The target is a murein L,D-transpeptidase catalytic domain family protein from Sphingobacterium.

Target sequence: MALNTALSSQEELKTTDQQTTSTHRINVERQHTEVDSLYDEMNLGKVLKYEAFRQAMEGRKELPIHNKDIMTVIDFSLASTEKRLVVLDLAHKKVLFNTLVAHGKNSGENYAVNFSNQRESLKSSLGFFTTENTYNGENGYSLVLNGLEEGINDNAKARYVVMHGADYCSTGTIASLGRLGKSYGCPAVPREFAGPIINTIKDGTLLFIYADNSEYLAKTRLIHQPNILMAQFQKRQSAFDHEG

Starting nanobody, numbered sequentially along the chain: EVQLVESGGGVVQPGGSLRLSCAASGFTVSRALMYWYRQAAGIERELIASIPPYGVTRYVDSVKGRFTISRDNSENTMYLQMNSLRAEDTGLYYCAKPRRPDGFDDFDDPDYLYWGQGTLVTVSS

Co-folded model of the target and the binder:
Amino acid sequence: MALNTALSSQEELKTTDQQTTSTHRINVERQHTEVDSLYDEMNLGKVLKYEAFRQAMEGRKELPIHNKDIMTVIDFSLASTEKRLVVLDLAHKKVLFNTLVAHGKNSGENYAVNFSNQRESLKSSLGFFTTENTYNGENGYSLVLNGLEEGINDNAKARYVVMHGADYCSTGTIASLGRLGKSYGCPAVPREFAGPIINTIKDGTLLFIYADNSEYLAKTRLIHQPNILMAQFQKRQSAFDHEG
Amino acid sequence: EVQLVESGGGVVQPGGSLRLSCAASGFTVSRALMYWYRQAAGIERELIASIPPYGVTRYVDSVKGRFTISRDNSENTMYLQMNSLRAEDTGLYYCAKPRRPDGFDDFDDPDYLYWGQGTLVTVSS
Repeated sequence: MALNTALSSQEELKTTDQQTTSTHRINVERQHTEVDSLYDEMNLGKVLKYEAFRQAMEGRKELPIHNKDIMTVIDFSLASTEKRLVVLDLAHKKVLFNTLVAHGKNSGENYAVNFSNQRESLKSSLGFFTTENTYNGENGYSLVLNGLEEGINDNAKARYVVMHGADYCSTGTIASLGRLGKSYGCPAVPREFAGPIINTIKDGTLLFIYADNSEYLAKTRLIHQPNILMAQFQKRQSAFDHEG
Repeated sequence: EVQLVESGGGVVQPGGSLRLSCAASGFTVSRALMYWYRQAAGIERELIASIPPYGVTRYVDSVKGRFTISRDNSENTMYLQMNSLRAEDTGLYYCAKPRRPDGFDDFDDPDYLYWGQGTLVTVSS
């Protein structure tokens, strides 16, 4: 019956082969393509690792965040000498900030490689946070962070982990030490950026702290691995990137 | 120079109360994260309470509901109000403060806290 080959435009959903293939591929490509399209449109490849962005967007979808338009991503798979903090305006598709951020003293030297939820660990924590209010303390203008992942970072407020400015988070410190200075677990930013960043991201925006960390991926309930091959590829990349 | 001076320790009967003070100099108590620790004989120092510049105070479970950390900004002093004291509360009580507001990359600095000398609390029948 040669008469059925010309009905592709209207009957895509009715042909057995087309409907089966189209439905499966559309579902997979819609999720992957949406994140890929935004990543490309915002030109994020110059400032933010794809996997860090993908994980951030997956958790953003799952979390009841008051303001989903502003998203901060910290990539601790990078050296402290790199601009590893990015603030994104997803509504206007802009990179608002891209700067340095220090990690906790016991997380590592130039690279953060050890993480903890424990008090007095002096380590950074991974995962999803929401921002809250601000205050002024000995660190100056400070932003309260609330960890959203039980057993991973949910002690952040009890540990008094905040974002603040610090003189040891500077190009001058990099020139002296070959790396940034280190906090007691707070994400510290350059002092000149602390005010502008904190005022932009405060009061209920998302913050995601990424690392290439298999223990985190095994524990988190917010990030779904798309397949086993991508996880193995990320492991090989992590091994090459973490030389300190 | 940062200095912390504890006072108010003493001997008290079970069920009694004491108020410890931590007089501070060299920094502003209202802007600092500060701690109370205690040390029973033969045991490592235990964090028991904390007070931030902003936010909620925190307590270890063994003292929650019995102890209250507070401060008086005009006197630059932190307090620990201890109620319903028990024999296991016996020990040296220390106030502590981070040596830096948050972080310092000093290769020769092995500790991150300033400590007072401690004040002894004895709960005896």

All structures and outcomes here are computed predictions, and none has been confirmed by experiment.

## Candidate 1: Asp102Gly

In the binder's CDR3 loop, Asp102 hydrogen-bonds with target Asn139, His164, Tyr168 and Tyr184. Does Asp102Gly make a weaker or stronger partner?

Result: Apparently neither, as predicted binding is about the same. The starting sequence remains the working design.

Gly102 only grazes target Tyr168, while binder Arg99 gains a backbone hydrogen bond to target Tyr184. The aspartate's bonds may do little more than repay the cost of pulling a charge out of water.

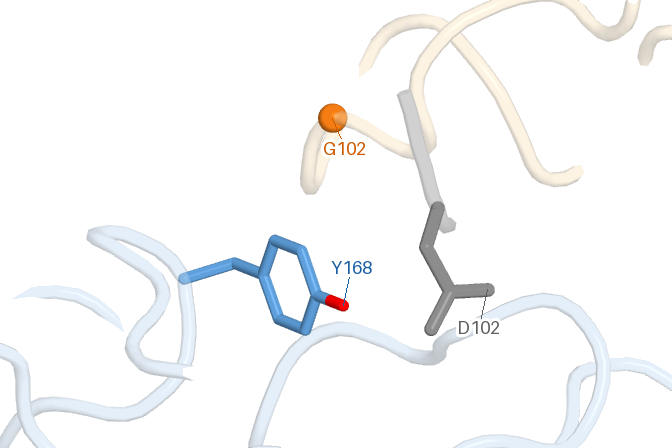
Asp102Gly near target Tyr168, with the old binder laid onto the new pose, the old side chain gray, the new residue orange and the target blue. These views use one predicted model apiece and draw its polar contacts as dashes; the description keeps to bonds found in a majority of the models.

## Candidate 2: Pro110Lys

Pro110, also in CDR3, has no lasting contact with the target. In which direction does Pro110Lys push binding?

Result: Nowhere much. Predicted binding stays put, and the edit is dropped.

The lysine finds no steady partner either, which probably explains why the added charge matters so little.

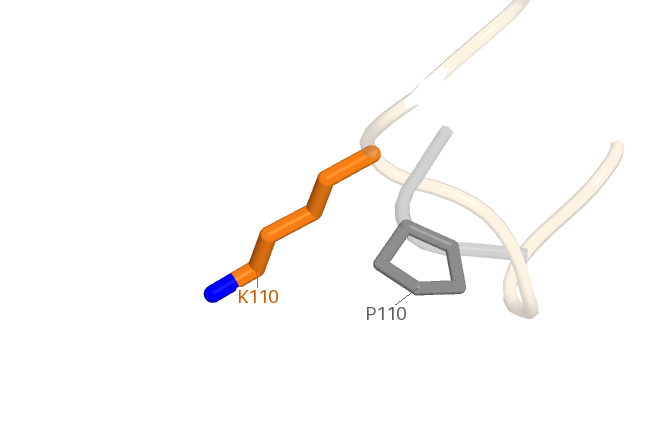
Pro110Lys, with no target residue close enough to draw.

## Candidate 3: Arg100Val

CDR3's Arg100 just brushes target Tyr184. How would you describe the impact of Arg100Val on binding?

Result: Positive, according to the prediction. Val100 joins the working design.

The valine rests against target Glu138, and binder Gly103 gains a backbone hydrogen bond with target Lys182, although binder Pro101 loses some packing. A short, branched side chain may fit beside the glutamate's carbon stem better than a long, flexible one.

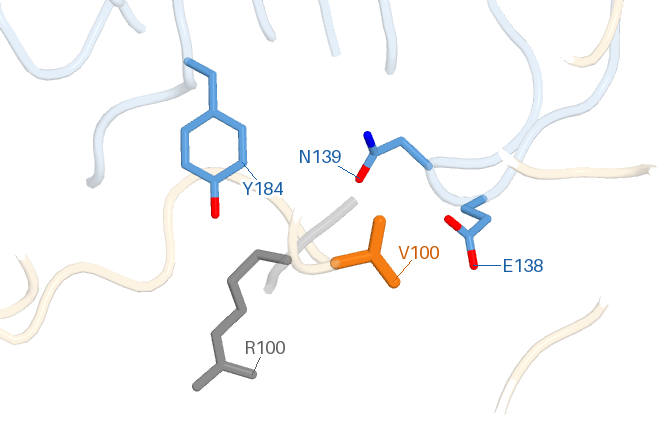
Arg100Val with target Glu138, Asn139 and Tyr184.

## Candidate 4: Ser50Leu and Tyr54Trp

In CDR2, Ser50 hydrogen-bonds to target Tyr160, and Tyr54 lies against target Asn133 and Tyr135. Would Ser50Leu with Tyr54Trp count as an affinity-maturing change?

Result: No, predicted affinity erodes sharply. Neither edit is kept.

The binder can no longer be placed reliably, so there are no new contacts to interpret. Enlarging both side chains may crowd the interface, but neither edit can be blamed alone.

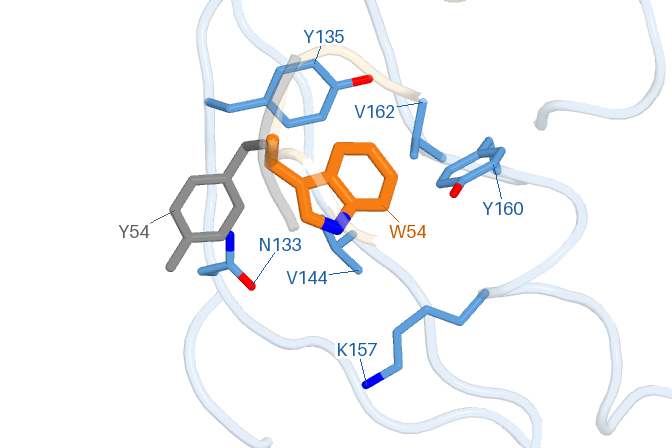
Tyr54Trp with target residues including Asn133, Tyr135 and Tyr160.

## Candidate 5: Tyr54Phe

Tyr54Phe removes only the hydroxyl from the binder ring that touches target Asn133 and Tyr135. Is this candidate expected to keep, gain or lose binding?

Result: It is expected to gain binding, and Phe54 is carried forward.

The ring keeps both neighbours. In CDR3, Pro101 gains contact with target Tyr184, while Asp102 loses hydrogen bonds. The patch may prefer a less polar ring, though the contacts alone do not explain the gain.

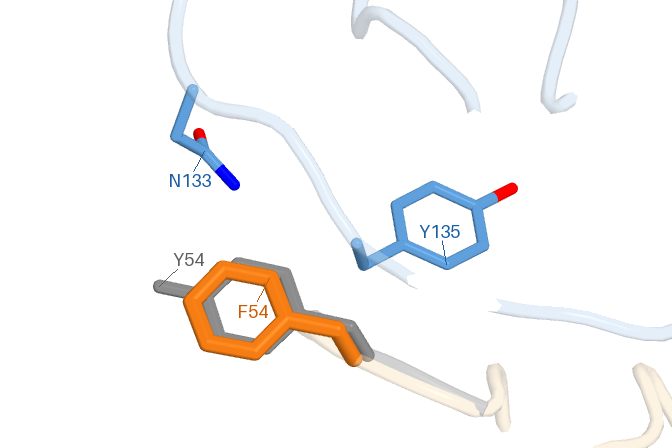
Tyr54Phe beside target Asn133 and Tyr135.

## Candidate 6: Pro52Tyr

CDR2's Pro52 sits against target Tyr160. Is the Pro52Tyr candidate a weaker or stronger partner?

Result: Far weaker, the prediction suggests. The working design keeps Pro52.

No dependable bound arrangement emerges. With its present neighbours, including Phe54, the loop may be unable to accommodate a large ring here.

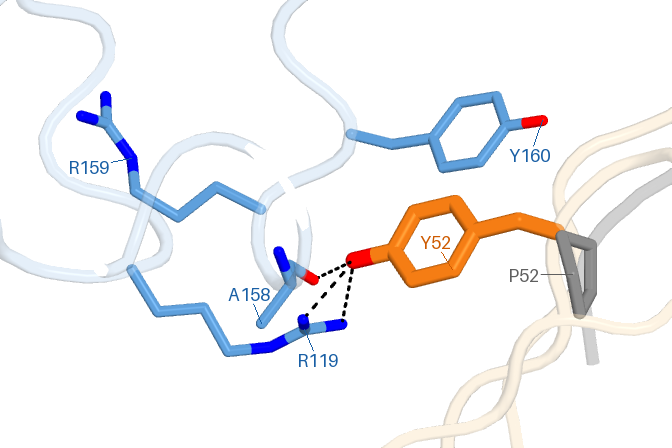
Pro52Tyr with target Arg119, Ala158, Arg159 and Tyr160.

## Candidate 7: Tyr112Leu

Late in CDR3, Tyr112 leans on target Leu122 and Tyr184. Which way does Tyr112Leu push binding?

Result: Downward in the prediction, so Tyr112 stays.

Leucine touches the same residues, and binder Asp106 even gains a salt bridge to target Arg179. The contacts offer no clear cause, but a broad, flat ring may cover this surface better.

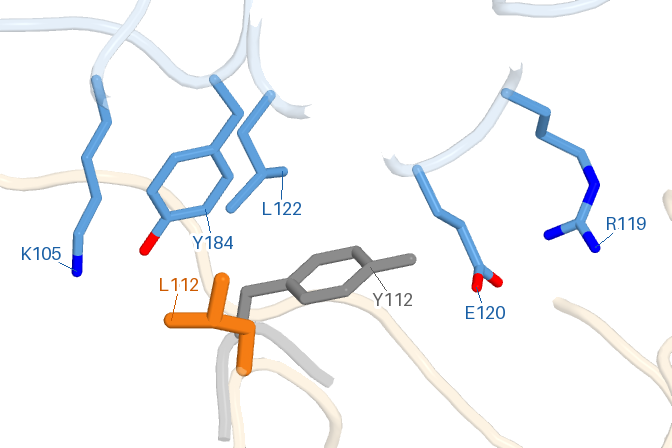
Tyr112Leu with target residues including Glu120, Leu122 and Tyr184.

## Candidate 8: Pro53Ile

Pro53 in CDR2 rests on target Tyr135. What impact does Pro53Ile have on binding?

Result: A strongly negative one is predicted, and the edit is discarded.

The modelled complex is too uncertain to supply contacts. Isoleucine is also nonpolar, so the likely loss is proline's compact shape or its restraint on the backbone.

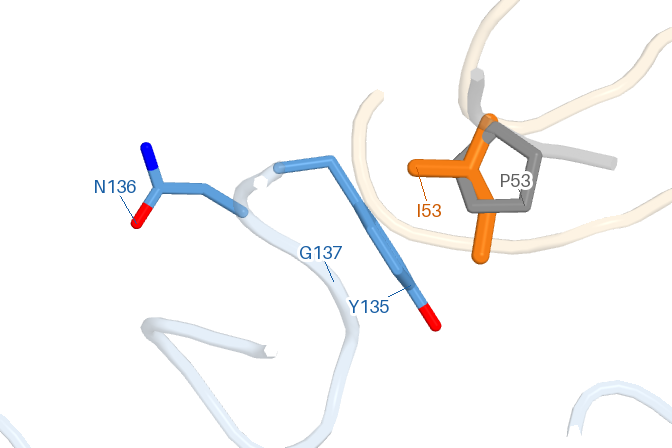
Pro53Ile near target Tyr135, Asn136 and Gly137.

## Candidate 9: Arg58Tyr and Val100Ile

CDR2's Arg58 touches target Ala158, and CDR3's Val100 touches target Glu138. Do Arg58Tyr and Val100Ile together mature affinity?

Result: No, predicted affinity stays roughly flat. The working design is unchanged.

Tyr58 meets target Arg119 and makes a backbone hydrogen bond to target Tyr160, which loses its bond to binder Ser50. Ile100 keeps valine's contact. The edits may each be neutral, or they may cancel.

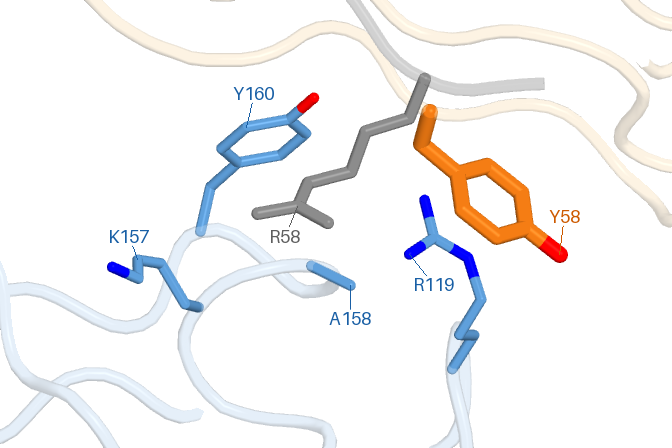
Arg58Tyr with target Arg119, Lys157, Ala158 and Tyr160.

## Candidate 10: Arg31Lys, Phe107Pro and Asp108Gly

CDR1's Arg31 touches target Asn136 and hydrogen-bonds to the target backbone at Gly137 and Glu138. In CDR3, Phe107 lies on target Tyr184 and bonds through its backbone to target Lys105, while Asp108 has no regular partner. With Arg31Lys, Phe107Pro and Asp108Gly, should we expect binding to hold, rise or fall?

Result: It is expected to fall steeply. None of the edits is kept.

Lys31 retains the backbone bond with target Glu138 but loses the bond to Gly137. Pro107 and Gly108 make no lasting contact. Proline lacks both an aromatic ring and a backbone NH, which could matter, but the combined edits leave the cause open.

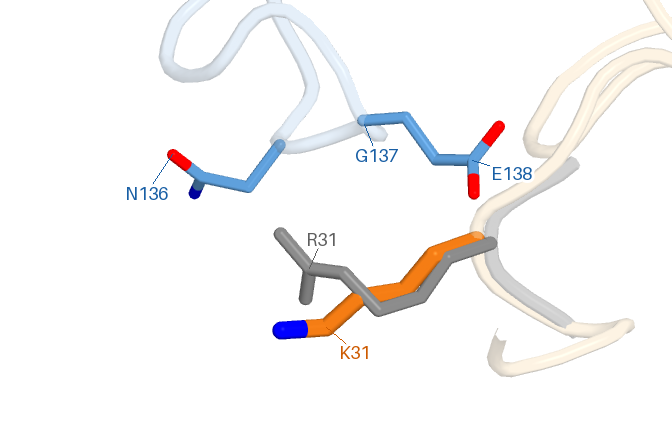
Arg31Lys beside target Asn136, Gly137 and Glu138.

## Candidate 11: Pro52Val and Arg58Phe

Back in CDR2, Pro52 contacts target Tyr160 and Arg58 contacts target Ala158. Do Pro52Val and Arg58Phe make a weaker or stronger partner?

Result: Stronger, as modelled. Both enter the working design.

Val52 stays on target Tyr160, Phe58 meets target Arg119, and the binder shifts. Its Phe54 leaves target Asn133 and reaches Val144 and Lys157. Better nonpolar packing may outweigh the hydrogen bonds lost by binder Tyr37 and Ser50, though the credit belongs to the pair.

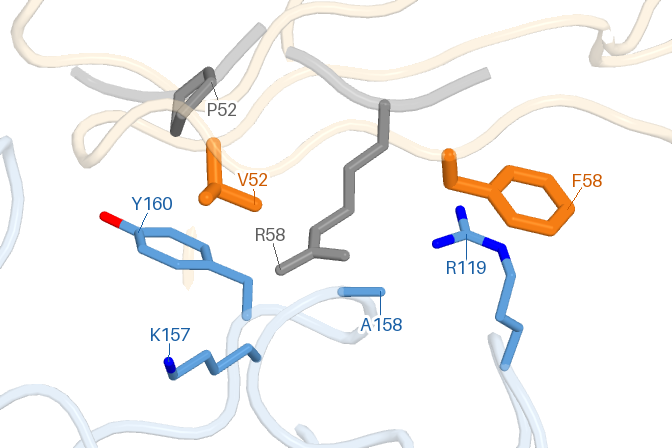
Pro52Val and Arg58Phe with target Arg119, Lys157, Ala158 and Tyr160.

## Candidate 12: Val56Asp

CDR2's Val56 now nestles against target Lys157 and Ala158. In which direction does Val56Asp move binding?

Result: Far downward, by prediction. Val56 is retained.

Asp56 still touches target Lys157, but forms no salt bridge and loses Ala158. It probably pays for partly burying a charge without getting a good ionic interaction in return.

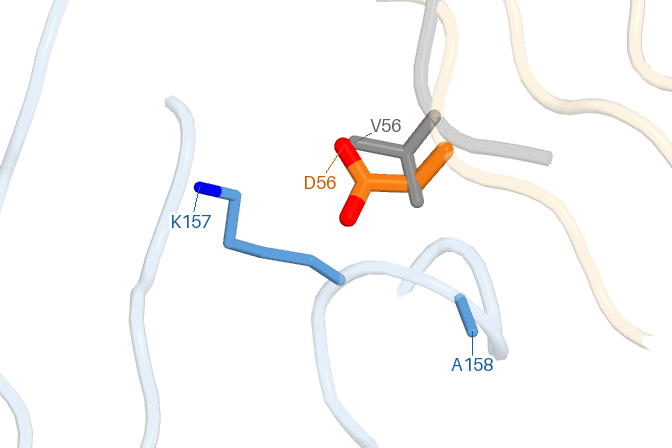
Val56Asp next to target Lys157 and Ala158.

## Candidate 13: Val52Tyr, Phe54Trp and Phe58Arg

Binder Val52 touches target Tyr160, and binder Phe58 touches target Arg119. Between them, Phe54 sits among target Tyr135, Val144, Lys157, Tyr160 and Val162. How would you describe the joint impact of Val52Tyr, Phe54Trp and Phe58Arg?

Result: Positive for predicted binding. All three are carried forward.

The binder shifts again. Tyr52 lies against target Ala158 and Tyr160 and hydrogen-bonds to the Ala158 backbone. Trp54 covers target Tyr135, Val144, Tyr160 and Val162, and Arg58 returns to target Ala158. In the binder's framework, Tyr37 gains hydrogen bonds to target Arg119 and Glu120.

This sequence differs from candidate 6, which fares badly, only by having tryptophan instead of phenylalanine at position 54. The larger ring may seat the loop in a way that makes room for Tyr52.

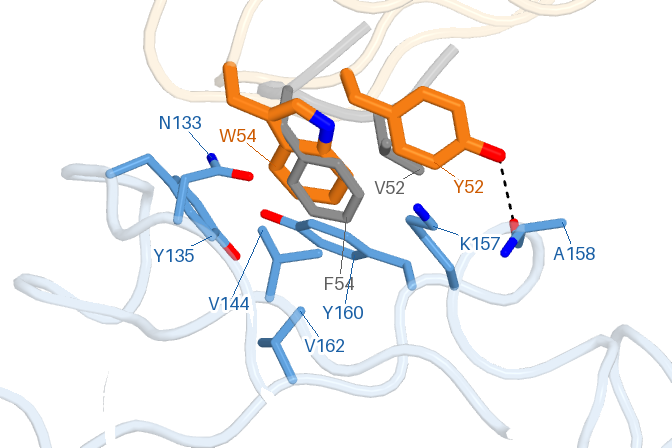
Val52Tyr and Phe54Trp with target residues including Tyr135, Val144, Ala158, Tyr160 and Val162.

## Candidate 14: Tyr52Gly

Tyr52Gly removes the binder side chain that spans target Ala158 and Tyr160. Is this an affinity-maturing change?

Result: No, it greatly erodes predicted affinity. Tyr52 stays.

Gly52 makes a backbone hydrogen bond to target Tyr160, but the binder moves, losing bonds from Tyr37 to target Arg119 and from Gly103 to target Lys182. Missing packing and a floppier loop are both plausible causes.

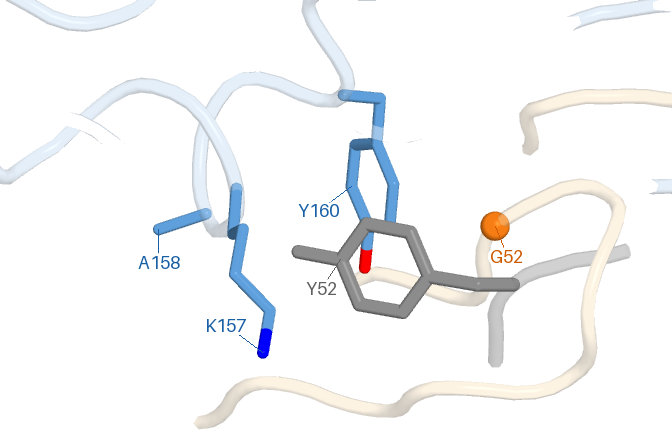
Tyr52Gly with target Lys157, Ala158 and Tyr160.

## What this target wants

Candidate 13 is the best design overall, with predicted binding far better than the start. Its net edits are Pro52Tyr, Tyr54Trp and Arg100Val.

Final sequence: EVQLVESGGGVVQPGGSLRLSCAASGFTVSRALMYWYRQAAGIERELIASIYPWGVTRYVDSVKGRFTISRDNSENTMYLQMNSLRAEDTGLYYCAKPRVPDGFDDFDDPDYLYWGQGTLVTVSS

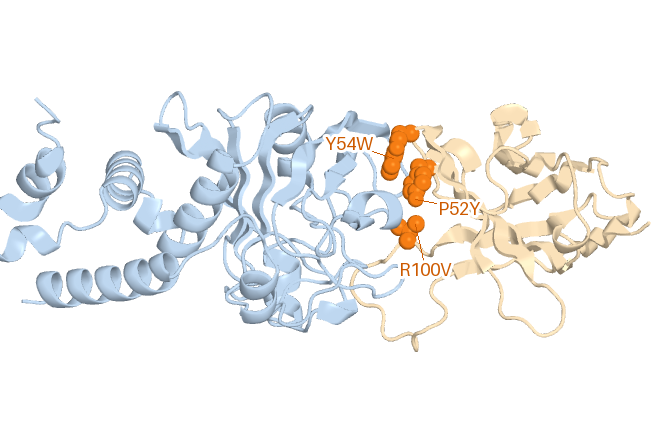
The final complex, with the target pale blue, the binder pale orange and the side chains that differ from the start as orange spheres.

The predictions favor a CDR2 fitted to the largely nonpolar patch around target Tyr135, Val144, Tyr160 and Val162. On the binder, that means proline at 53, an aromatic ring at 54, valine rather than aspartate at 56, and a side chain at 52 that reaches target Tyr160. These positions are best chosen together: Tyr52 does well with Trp54 and poorly with Phe54, while Trp54 does poorly alongside Leu50 and Pro52.

In CDR3, they favor a small, branched side chain at 100 against target Glu138, and tyrosine over leucine at 112 against target Leu122 and Tyr184. The best design also keeps Arg31, Phe107 and the salt bridge from Lys97 to target Glu138, though none is tested alone. Binder positions 102 and 110 tolerate the edits tried.

The predictions argue against glycine at 52, isoleucine at 53, the combined edit at 31, 107 and 108, and placing an acid at 56 simply because a target lysine is nearby.